# Mutating a nanobody against a DUF2811 protein

The starting design was a nanobody that lay against a largely helical surface of its target, a DUF2811 domain-containing protein from Leptolyngbyaceae. All structures and binding effects described here were computed rather than measured, and may be mistaken.

Target sequence: MITTSISTIVEVKEPLHSALQRFLDTHSDWDQDRLLNAALSLFLLQNSQTREPDAARIYLDSIFKHPAEDL

Starting nanobody: QVQLVESGGGLVQAGGSLRLSCAASGRTSSIKIVGWFRQAPGKERESVAAILWDYDVTHYADSVKGRFTISRDNSKNTVYLQMNSLKPEDTAVYYCAALVELTVTPGGHFDYWGQGTQVTVSS

Here is the predicted structure of the unmutated complex.
């Protein structure tokens, strides 16, 4: 499966970034990209008034083991 | 509040096909995801396929992609796993599971589980 990615720059509050790093240090099957895409897609699915099939696909793919680690 | 019952398992020769069914009852309107999992003797349970109920969006493990198809019948509260081109490595107990609240829980923990159905693929 080919997924197009966009690189963007965001500011993350320092205490939240520290918590993120601690989580990643103790959860080896997660990485920052997987976590952020899972969180963003979940937020959109829970709060969007319209159907978001691409967000749904990204969400479903992210809650199972990361495919890149198996490739 | 949700009960799941698998059926359709059995013995099949390599290269053959089986269709598993997962019938849901109870508070089925609360279901967000149905997934199929399998566990072979001495191995950890692994995800096989999943469907996000309201979107008909699917996910497959790499080892089954192109051979297995998950689908659902809206009128029957039933999810199917069509298994084609079966290999001896597919031998396992297959479970369906349901998630009723979307989350990013590591490992794909699901709220409700069926009893499992045995699939045995002989060479």
């Amino acid at each position: 499966m080919i997924t197009t990615s966009i690189s963007t720059i965001v500011e993350v509050k320092e205490p939240l970034h520290s918590a993120l790093q601690r989580f990643l240090d103790t959860h080896s099957d997660w990485d920052q990209d997987r976590l952020l895409n899972a969180a963003l897609s979940l937020f959109l699915l829970q709060n969007s008034q319209t159907r978001e099939p691409d967000a749904a696909r990204i969400y479903l793919d992210s809650i199972f083991k990361h495919p890149a680690e198996d490739l | 509040q949700v009960q799941l019952v698998e059926s359709g398992g059995g013995l099949v020769q390599a290269g053959g096909s089986l269709r598993l069914s997962c019938a849901a009852s109870g508070r089925t309107s609360s279901i967000k995801i149905v997934g199929w999992f399998r566990q072979a003797p001495g191995k950890e349970r692994e995800s096989v396929a999943a469907i996000l109920w309201d979107y008909d969006v699917t996910h497959y493990a790499d080892s089954v992609k192109g051979r297995f198809t998950i689908s659902r019948d809206n009128s029957k509260n039933t999810v199917y796993l069509q298994m084609n081109s079966l290999k001896p490595e597919d031998t396992a107990v297959y479970y369906c599971a349901a998630l009723v609240e979307l989350t990013v829980t590591p490992g794909g923990h699901f709220d409700y589980w069926g009893q499992g159905t045995q699939v045995t693929v002989s060479s």

Residues are numbered sequentially along each chain, not by an antibody scheme. The nanobody's CDR2 loop covered target L45 and much of the stretch from R51 to F64, while I33 in CDR1 rested on target L60. CDR3 reached target W30, A38, L42, L45 and Y59. Nanobody residues F37, S47, A50, H59 and F110 gathered around target F64. This design was the first running best, and mutations were carried forward only when they improved the prediction.

1. The first round made T103V in CDR3, where the threonine's backbone hydrogen-bonded to target Y59. Predicted binding was essentially unchanged. Valine kept the bond, with some reshuffling of neighboring contacts. A main-chain bond needs no side-chain hydroxyl, which probably explains why the similarly shaped valine served equally well.

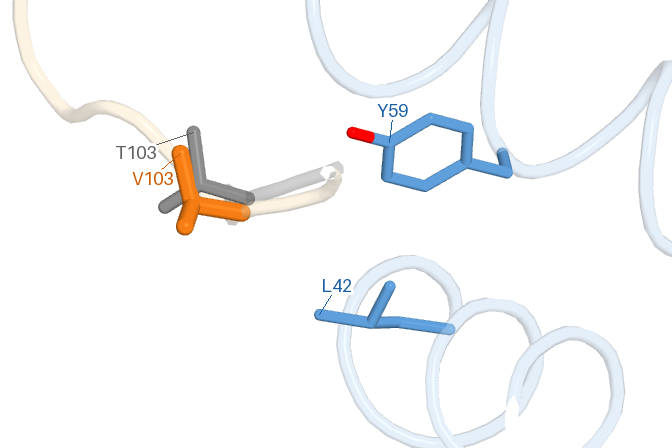
T103V beside target L42 and Y59, with the old side chain in gray, the new one in orange and target residues in blue. These views use one predicted model apiece and draw its polar contacts as dashes; the text follows the consensus of the predictions, so the two can differ.

2. T58I was paired with V104F. T58 only grazed target L60, whereas V104 sat against target A38 and L42. The pair came out about level with the running best. I58 made a backbone hydrogen bond to target R57, and F104 touched the same residues as valine, so the larger ring apparently added little.

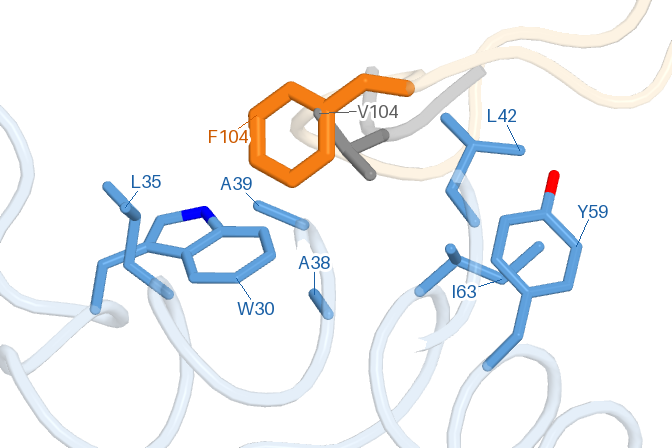
V104F among target W30, A38, A39 and L42.

3. H59Y replaced a CDR2 histidine that lay against target L60 and F64 and hydrogen-bonded to D61. Predicted affinity held steady. Tyrosine preserved the nonpolar contacts but lost the hydrogen bond, suggesting that ring packing mattered more here than the polar link.

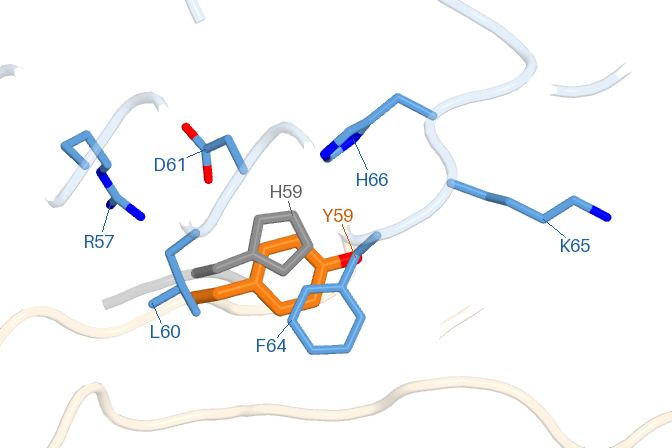
H59Y with target L60, D61 and F64.

4. This round combined V57T, L102Y and V104F. On the target, V57 touched A56 and R57, L102 touched L42, L45 and Y59, and V104 touched A38 and L42. The modelled interface neither improved nor deteriorated appreciably. T57 kept valine's partners, Y102 exchanged target L45 for Q46, and F104 added target W30, A39 and Y59. Losses elsewhere, including nanobody P106's contact with target W30, may have offset the gains.

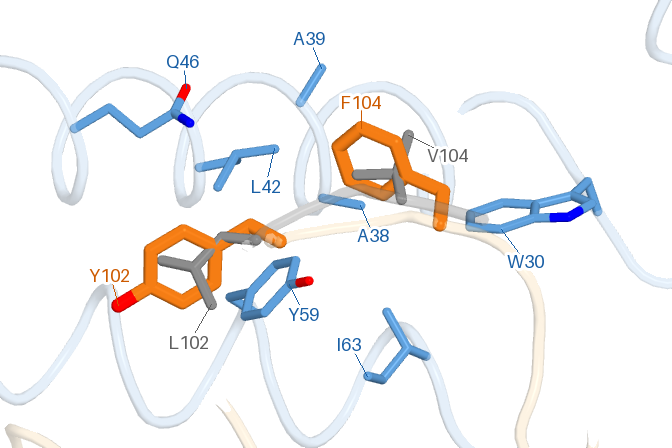
V104F and L102Y near target W30, A38, L42, Q46 and Y59.

5. T58S removed a methyl group from the CDR2 threonine that skimmed target L60. Predicted binding stayed much the same. Serine made a backbone hydrogen bond to target R57, and the missing methyl had presumably contributed little.

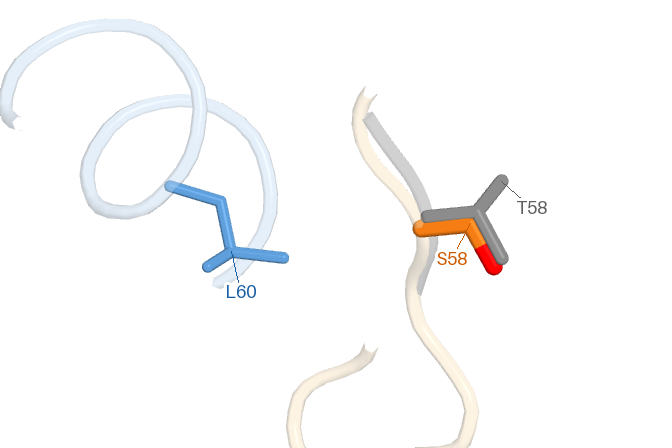
T58S next to target L60.

6. T58I, now alone, placed a larger, nonpolar side chain at that same glancing contact with target L60. It too finished level in the prediction. The backbone bond to target R57 appeared again. With serine, threonine and isoleucine performing alike, this side chain seemed peripheral to the interface.

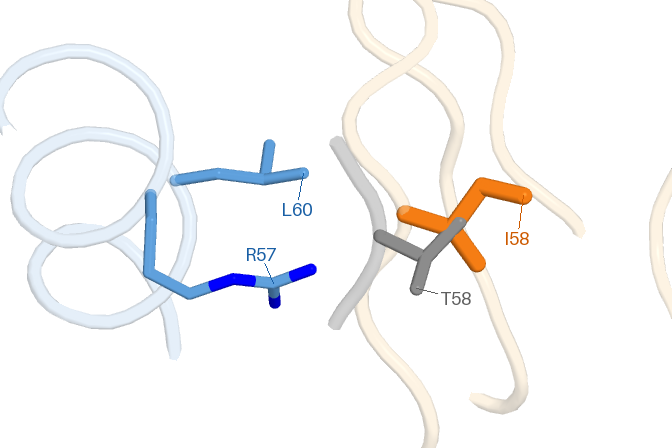
T58I next to target R57 and L60.

7. D56G, T103V and V104I came together. D56 had no stable target partner, T103 bonded through its backbone to target Y59, and V104 met target A38 and L42. Predicted affinity rose, and all three mutations entered the running best. G56 remained out of contact and V103 kept the backbone bond, while I104 extended its reach to target W30 and A39. Isoleucine's extra carbon may have filled this nonpolar patch better, but removing a charge and freeing the backbone at position 56 could also have helped.

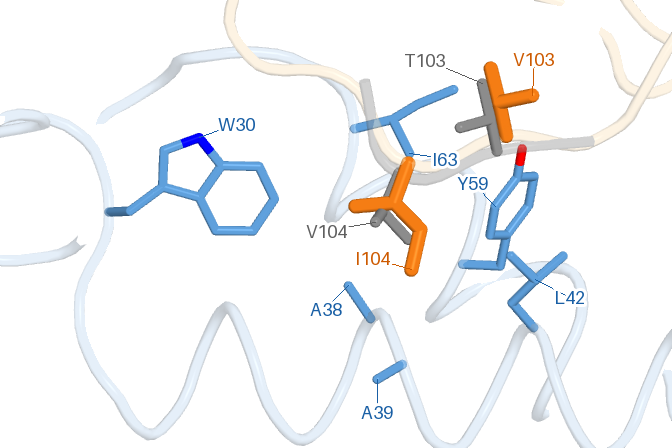
V104I and T103V with target W30, A38, A39, L42 and Y59.

8. L52N and H59Y altered two CDR2 residues: the leucine rested on target A56, and the histidine on target L60, D61 and F64. The pair was predicted to weaken binding. N52 scarcely reached target A56 and L60, while Y59 of the nanobody traded the bond to target D61 for one to the backbone of K65. Since H59Y had been neutral in the starting design, the loss of a nonpolar leucine was the likelier cause.

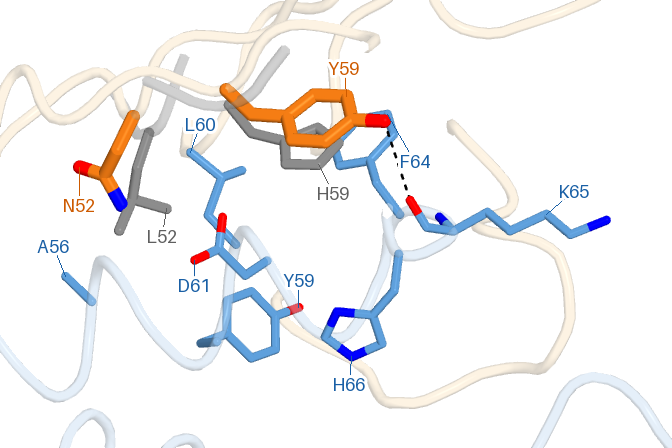
H59Y and L52N near target A56, L60, D61, F64 and K65.

9. L102W enlarged a CDR3 leucine that, in the running best, leaned on target Y59. The variant came out behind in the prediction. Tryptophan touched target L42, L45 and Q46 as well as Y59, so the contacts did not explain the result. A broader footprint need not mean a better fit.

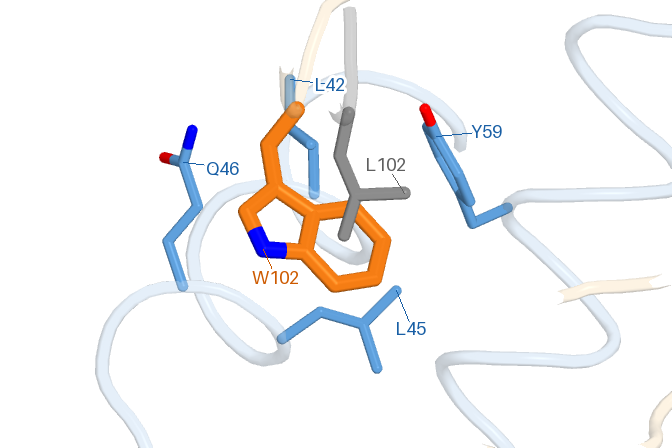
L102W against target L42, L45, Q46 and Y59.

10. I33P changed the CDR1 isoleucine lying on target Y59 and L60. The modelled interface deteriorated. Proline lost both partners and met target I63 instead. Its compact ring probably could not reach as isoleucine had, and it may also have constrained the backbone.

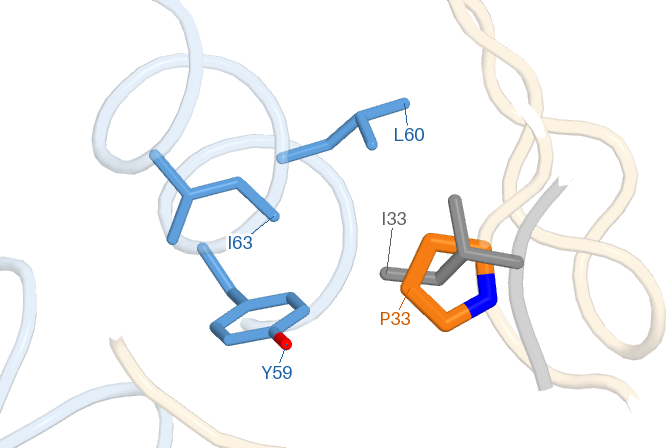
I33P with target Y59, L60 and I63.

11. L102Q put an amide in place of the leucine beside target Y59. Predicted affinity fell. Glutamine still touched that tyrosine and gained a backbone hydrogen bond to target Q46. One possible reason is that a polar side chain paid a cost for shedding water against this largely nonpolar surface.

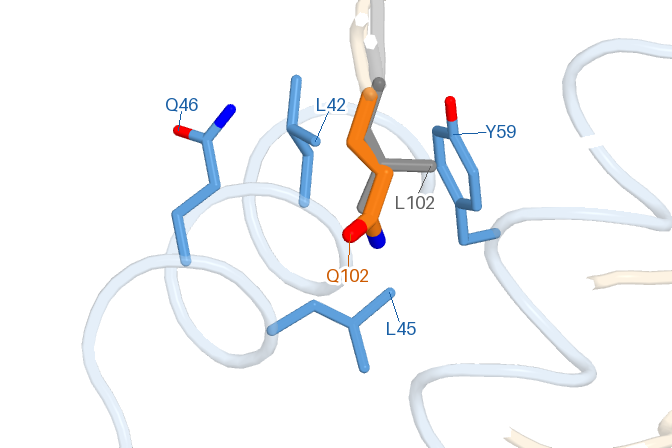
L102Q against target L42, L45, Q46 and Y59.

12. L52G was combined with Y55F. L52 touched target A56, while Y55 spread across target L45, R51, E52, P53 and A56 and hydrogen-bonded to the E52 backbone. Predicted binding was reduced. Glycine gave up target A56, and F55 retained packing only there. F55 made a backbone bond to target R51, but nanobody D54 lost its own. The missing leucine side chain, the missing tyrosine hydroxyl or both could have loosened CDR2.

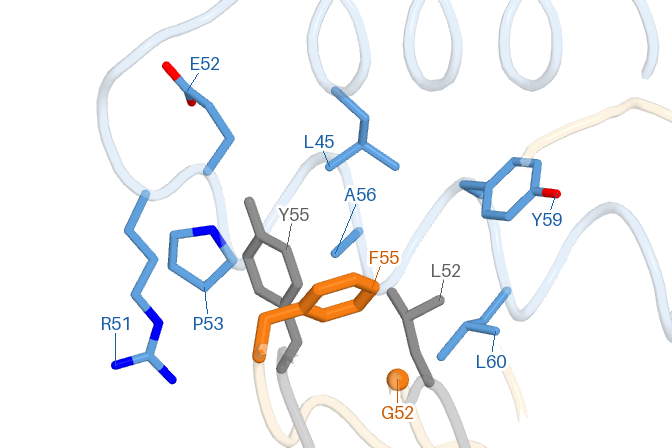
Y55F and L52G near target L45, R51, E52, P53 and A56.

13. L52G was next paired with Y55R, again changing the leucine on target A56 and the tyrosine bonded to target E52. Predicted affinity fell sharply. The variant could not be placed reliably on the target, so its contacts were unknown. Since only position 55 differed from the previous round, arginine appeared much less suitable than phenylalanine, perhaps because it brought positive charge near target R51.

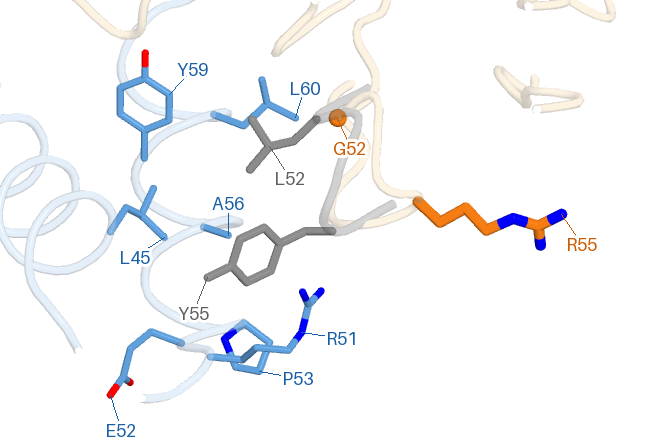
Y55R and L52G laid onto the earlier design's pose, beside target L45, R51, E52 and A56.

14. Y55F, I104F and G108E were made together. Y55 covered the patch around target E52, I104 touched target W30, A38, A39 and L42, and G108 had no lasting contact. The combination was predicted to weaken binding. F55 bonded through its backbone to target R51 but lost E52 and P53, F104 lost target W30, and E108 found no partner. Losing the hydrogen bond to target E52 was a plausible cost, although no mutation was isolated.

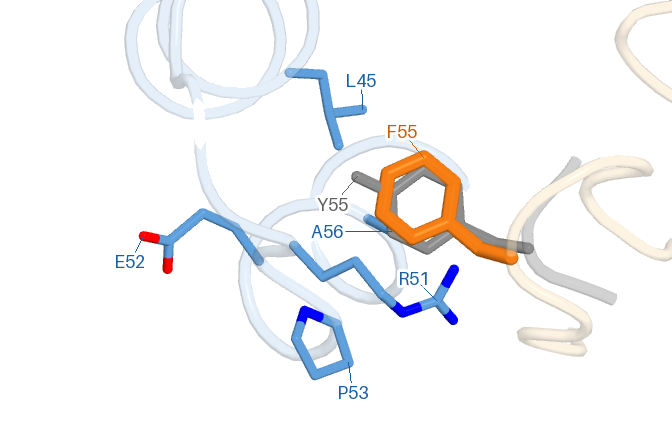
Y55F with target L45, R51, E52, P53 and A56.

15. G108L gave a side chain to a CDR3 glycine that had no steady hold on the target. The modelled interface improved, and L108 joined the running best. Leucine settled against target F64, and nanobody P106 gained a backbone hydrogen bond to target W30. The benefit of this single mutation probably came from burying more of the target's phenylalanine ring.

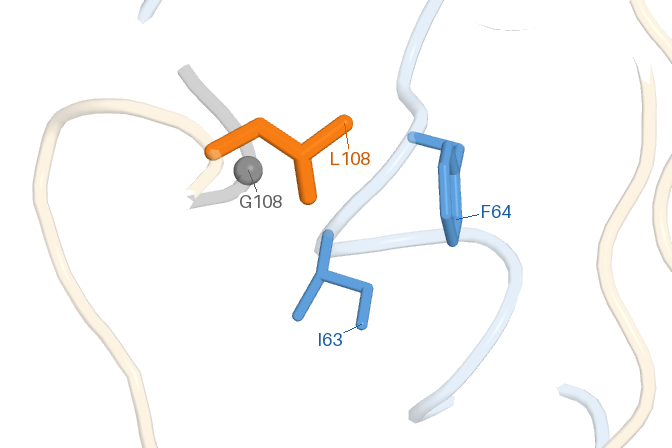
G108L beside target I63 and F64.

16. P106S and H109E changed CDR3 in two places. P106 lay against target F23 and H27, with its backbone bonded to W30, whereas H109 had no regular target partner. Predicted binding was reduced. S106 only brushed target D29 and W30, E109 made no stable contact, and nanobody L108 lost target F64. The loop had probably shifted, though either mutation might have been responsible.

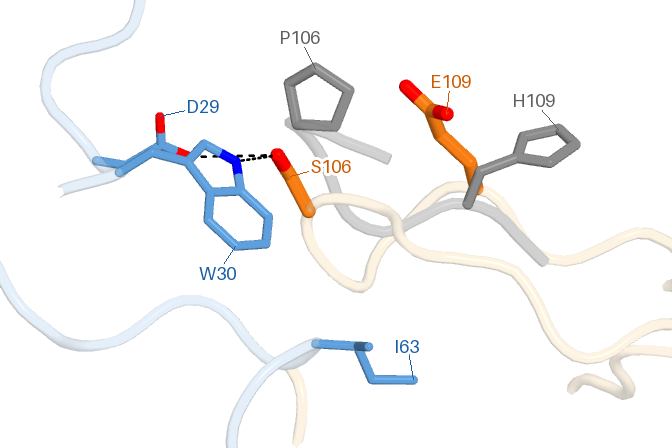
P106S and H109E near target D29, W30 and I63, with the old binder laid onto the new pose.

17. P106D and F110G replaced the same proline by target F23, H27 and W30, along with a phenylalanine resting on target F64. This pair came out behind in the prediction. D106 touched target D29 and W30 and formed a salt bridge with R34, while G110 lost contact altogether. Repulsion between the neighboring aspartates and the loss of aromatic packing could each have outweighed the salt bridge.

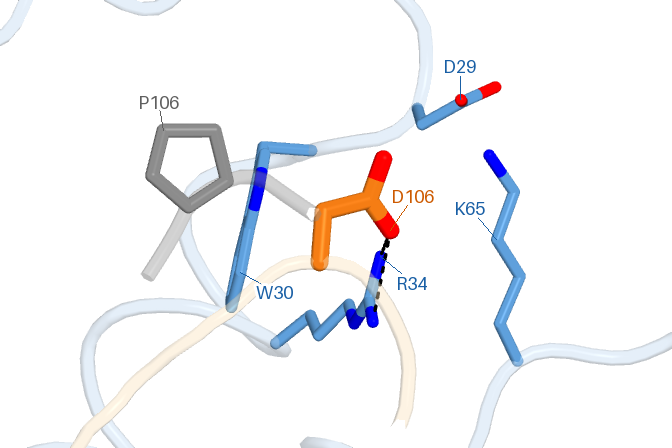
P106D near target D29, W30 and R34, with the old binder laid onto the new pose.

18. P106S was paired with G107P, moving the proline from its place by target F23, H27 and W30 to a position with no steady contact. Predicted affinity rose, and both mutations passed into the running best. S106 lay against target W30 and hydrogen-bonded to it, while P107 made no lasting contact and nanobody I104 lost target A39. The new proline may have stiffened the loop in a shape that presented serine well. Comparison with round 16 suggested that the accompanying mutation mattered.

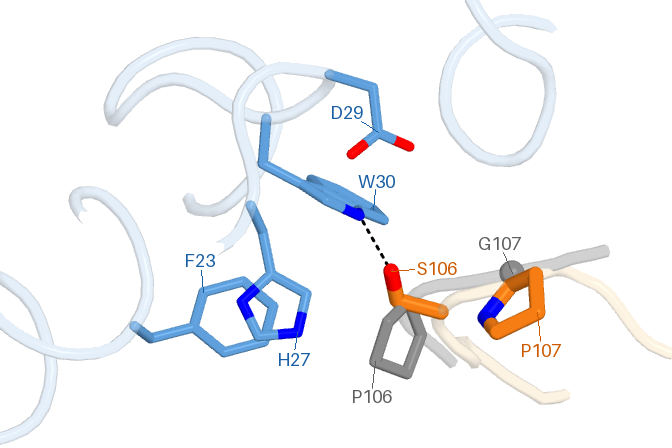
P106S and G107P with target F23, H27, D29 and W30.

19. Y55D, V57I and V103W were introduced together. Y55 covered target L45, R51, E52, P53 and A56, V57 touched target A56 and R57, and V103's backbone bonded to target Y59. The variant came out far behind in the prediction. No dependable binding arrangement emerged from which to read contacts. As in round 13, a charge had replaced the aromatic ring at position 55, making Y55D a reasonable suspect, but the other mutations could not be excluded.

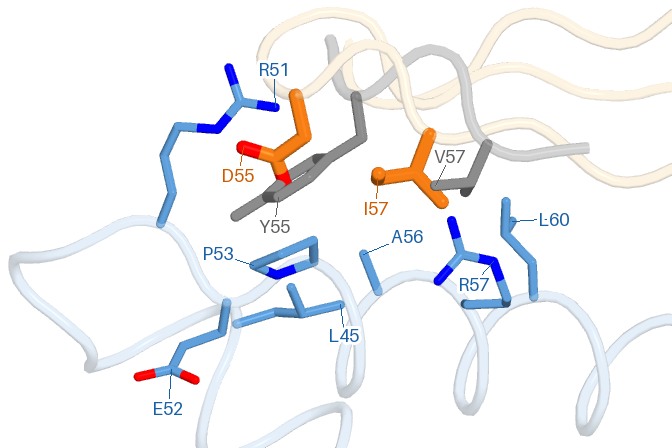
Y55D and V57I near target L45, R51, E52, A56 and R57.

The best design overall was the one from round 18, carrying D56G, T103V, V104I, P106S, G107P and G108L. It came out far ahead of the starting design in the prediction, and its interface was modelled with moderate confidence.

Final nanobody: QVQLVESGGGLVQAGGSLRLSCAASGRTSSIKIVGWFRQAPGKERESVAAILWDYGVTHYADSVKGRFTISRDNSKNTVYLQMNSLKPEDTAVYYCAALVELVITSPLHFDYWGQGTQVTVSS

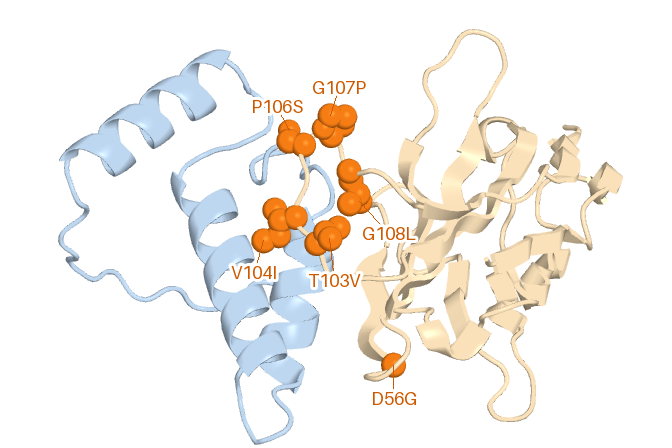
The final complex, with the target in pale blue, the nanobody in pale orange and side chains that differ from the start as orange spheres.

The predictions favored a binder that covered this target's nonpolar surface with well-fitted side chains. In CDR2, that meant Y55, whose ring and hydroxyl suited the patch around target E52, together with nonpolar L52 on target A56 and a ring at position 59. In CDR1, it meant I33 on target L60. Target F64 was best enclosed by nonpolar groups, with nanobody L108 joining F37 and F110. Elsewhere in CDR3, the favored residues were the medium-sized aliphatics L102 and I104 around target L42, a residue at 103 that kept its backbone bond to target Y59, and S106 paired with P107 beside target W30.

Nanobody position 58 tolerated both substitutions tried. The predictions disfavored proline at 33 and tryptophan or glutamine at 102. On the less direct evidence of combined mutations, they also argued against glycine or asparagine at 52, an acidic residue near target D29, removal of the ring at 110 and, most strongly, a charged residue in place of Y55.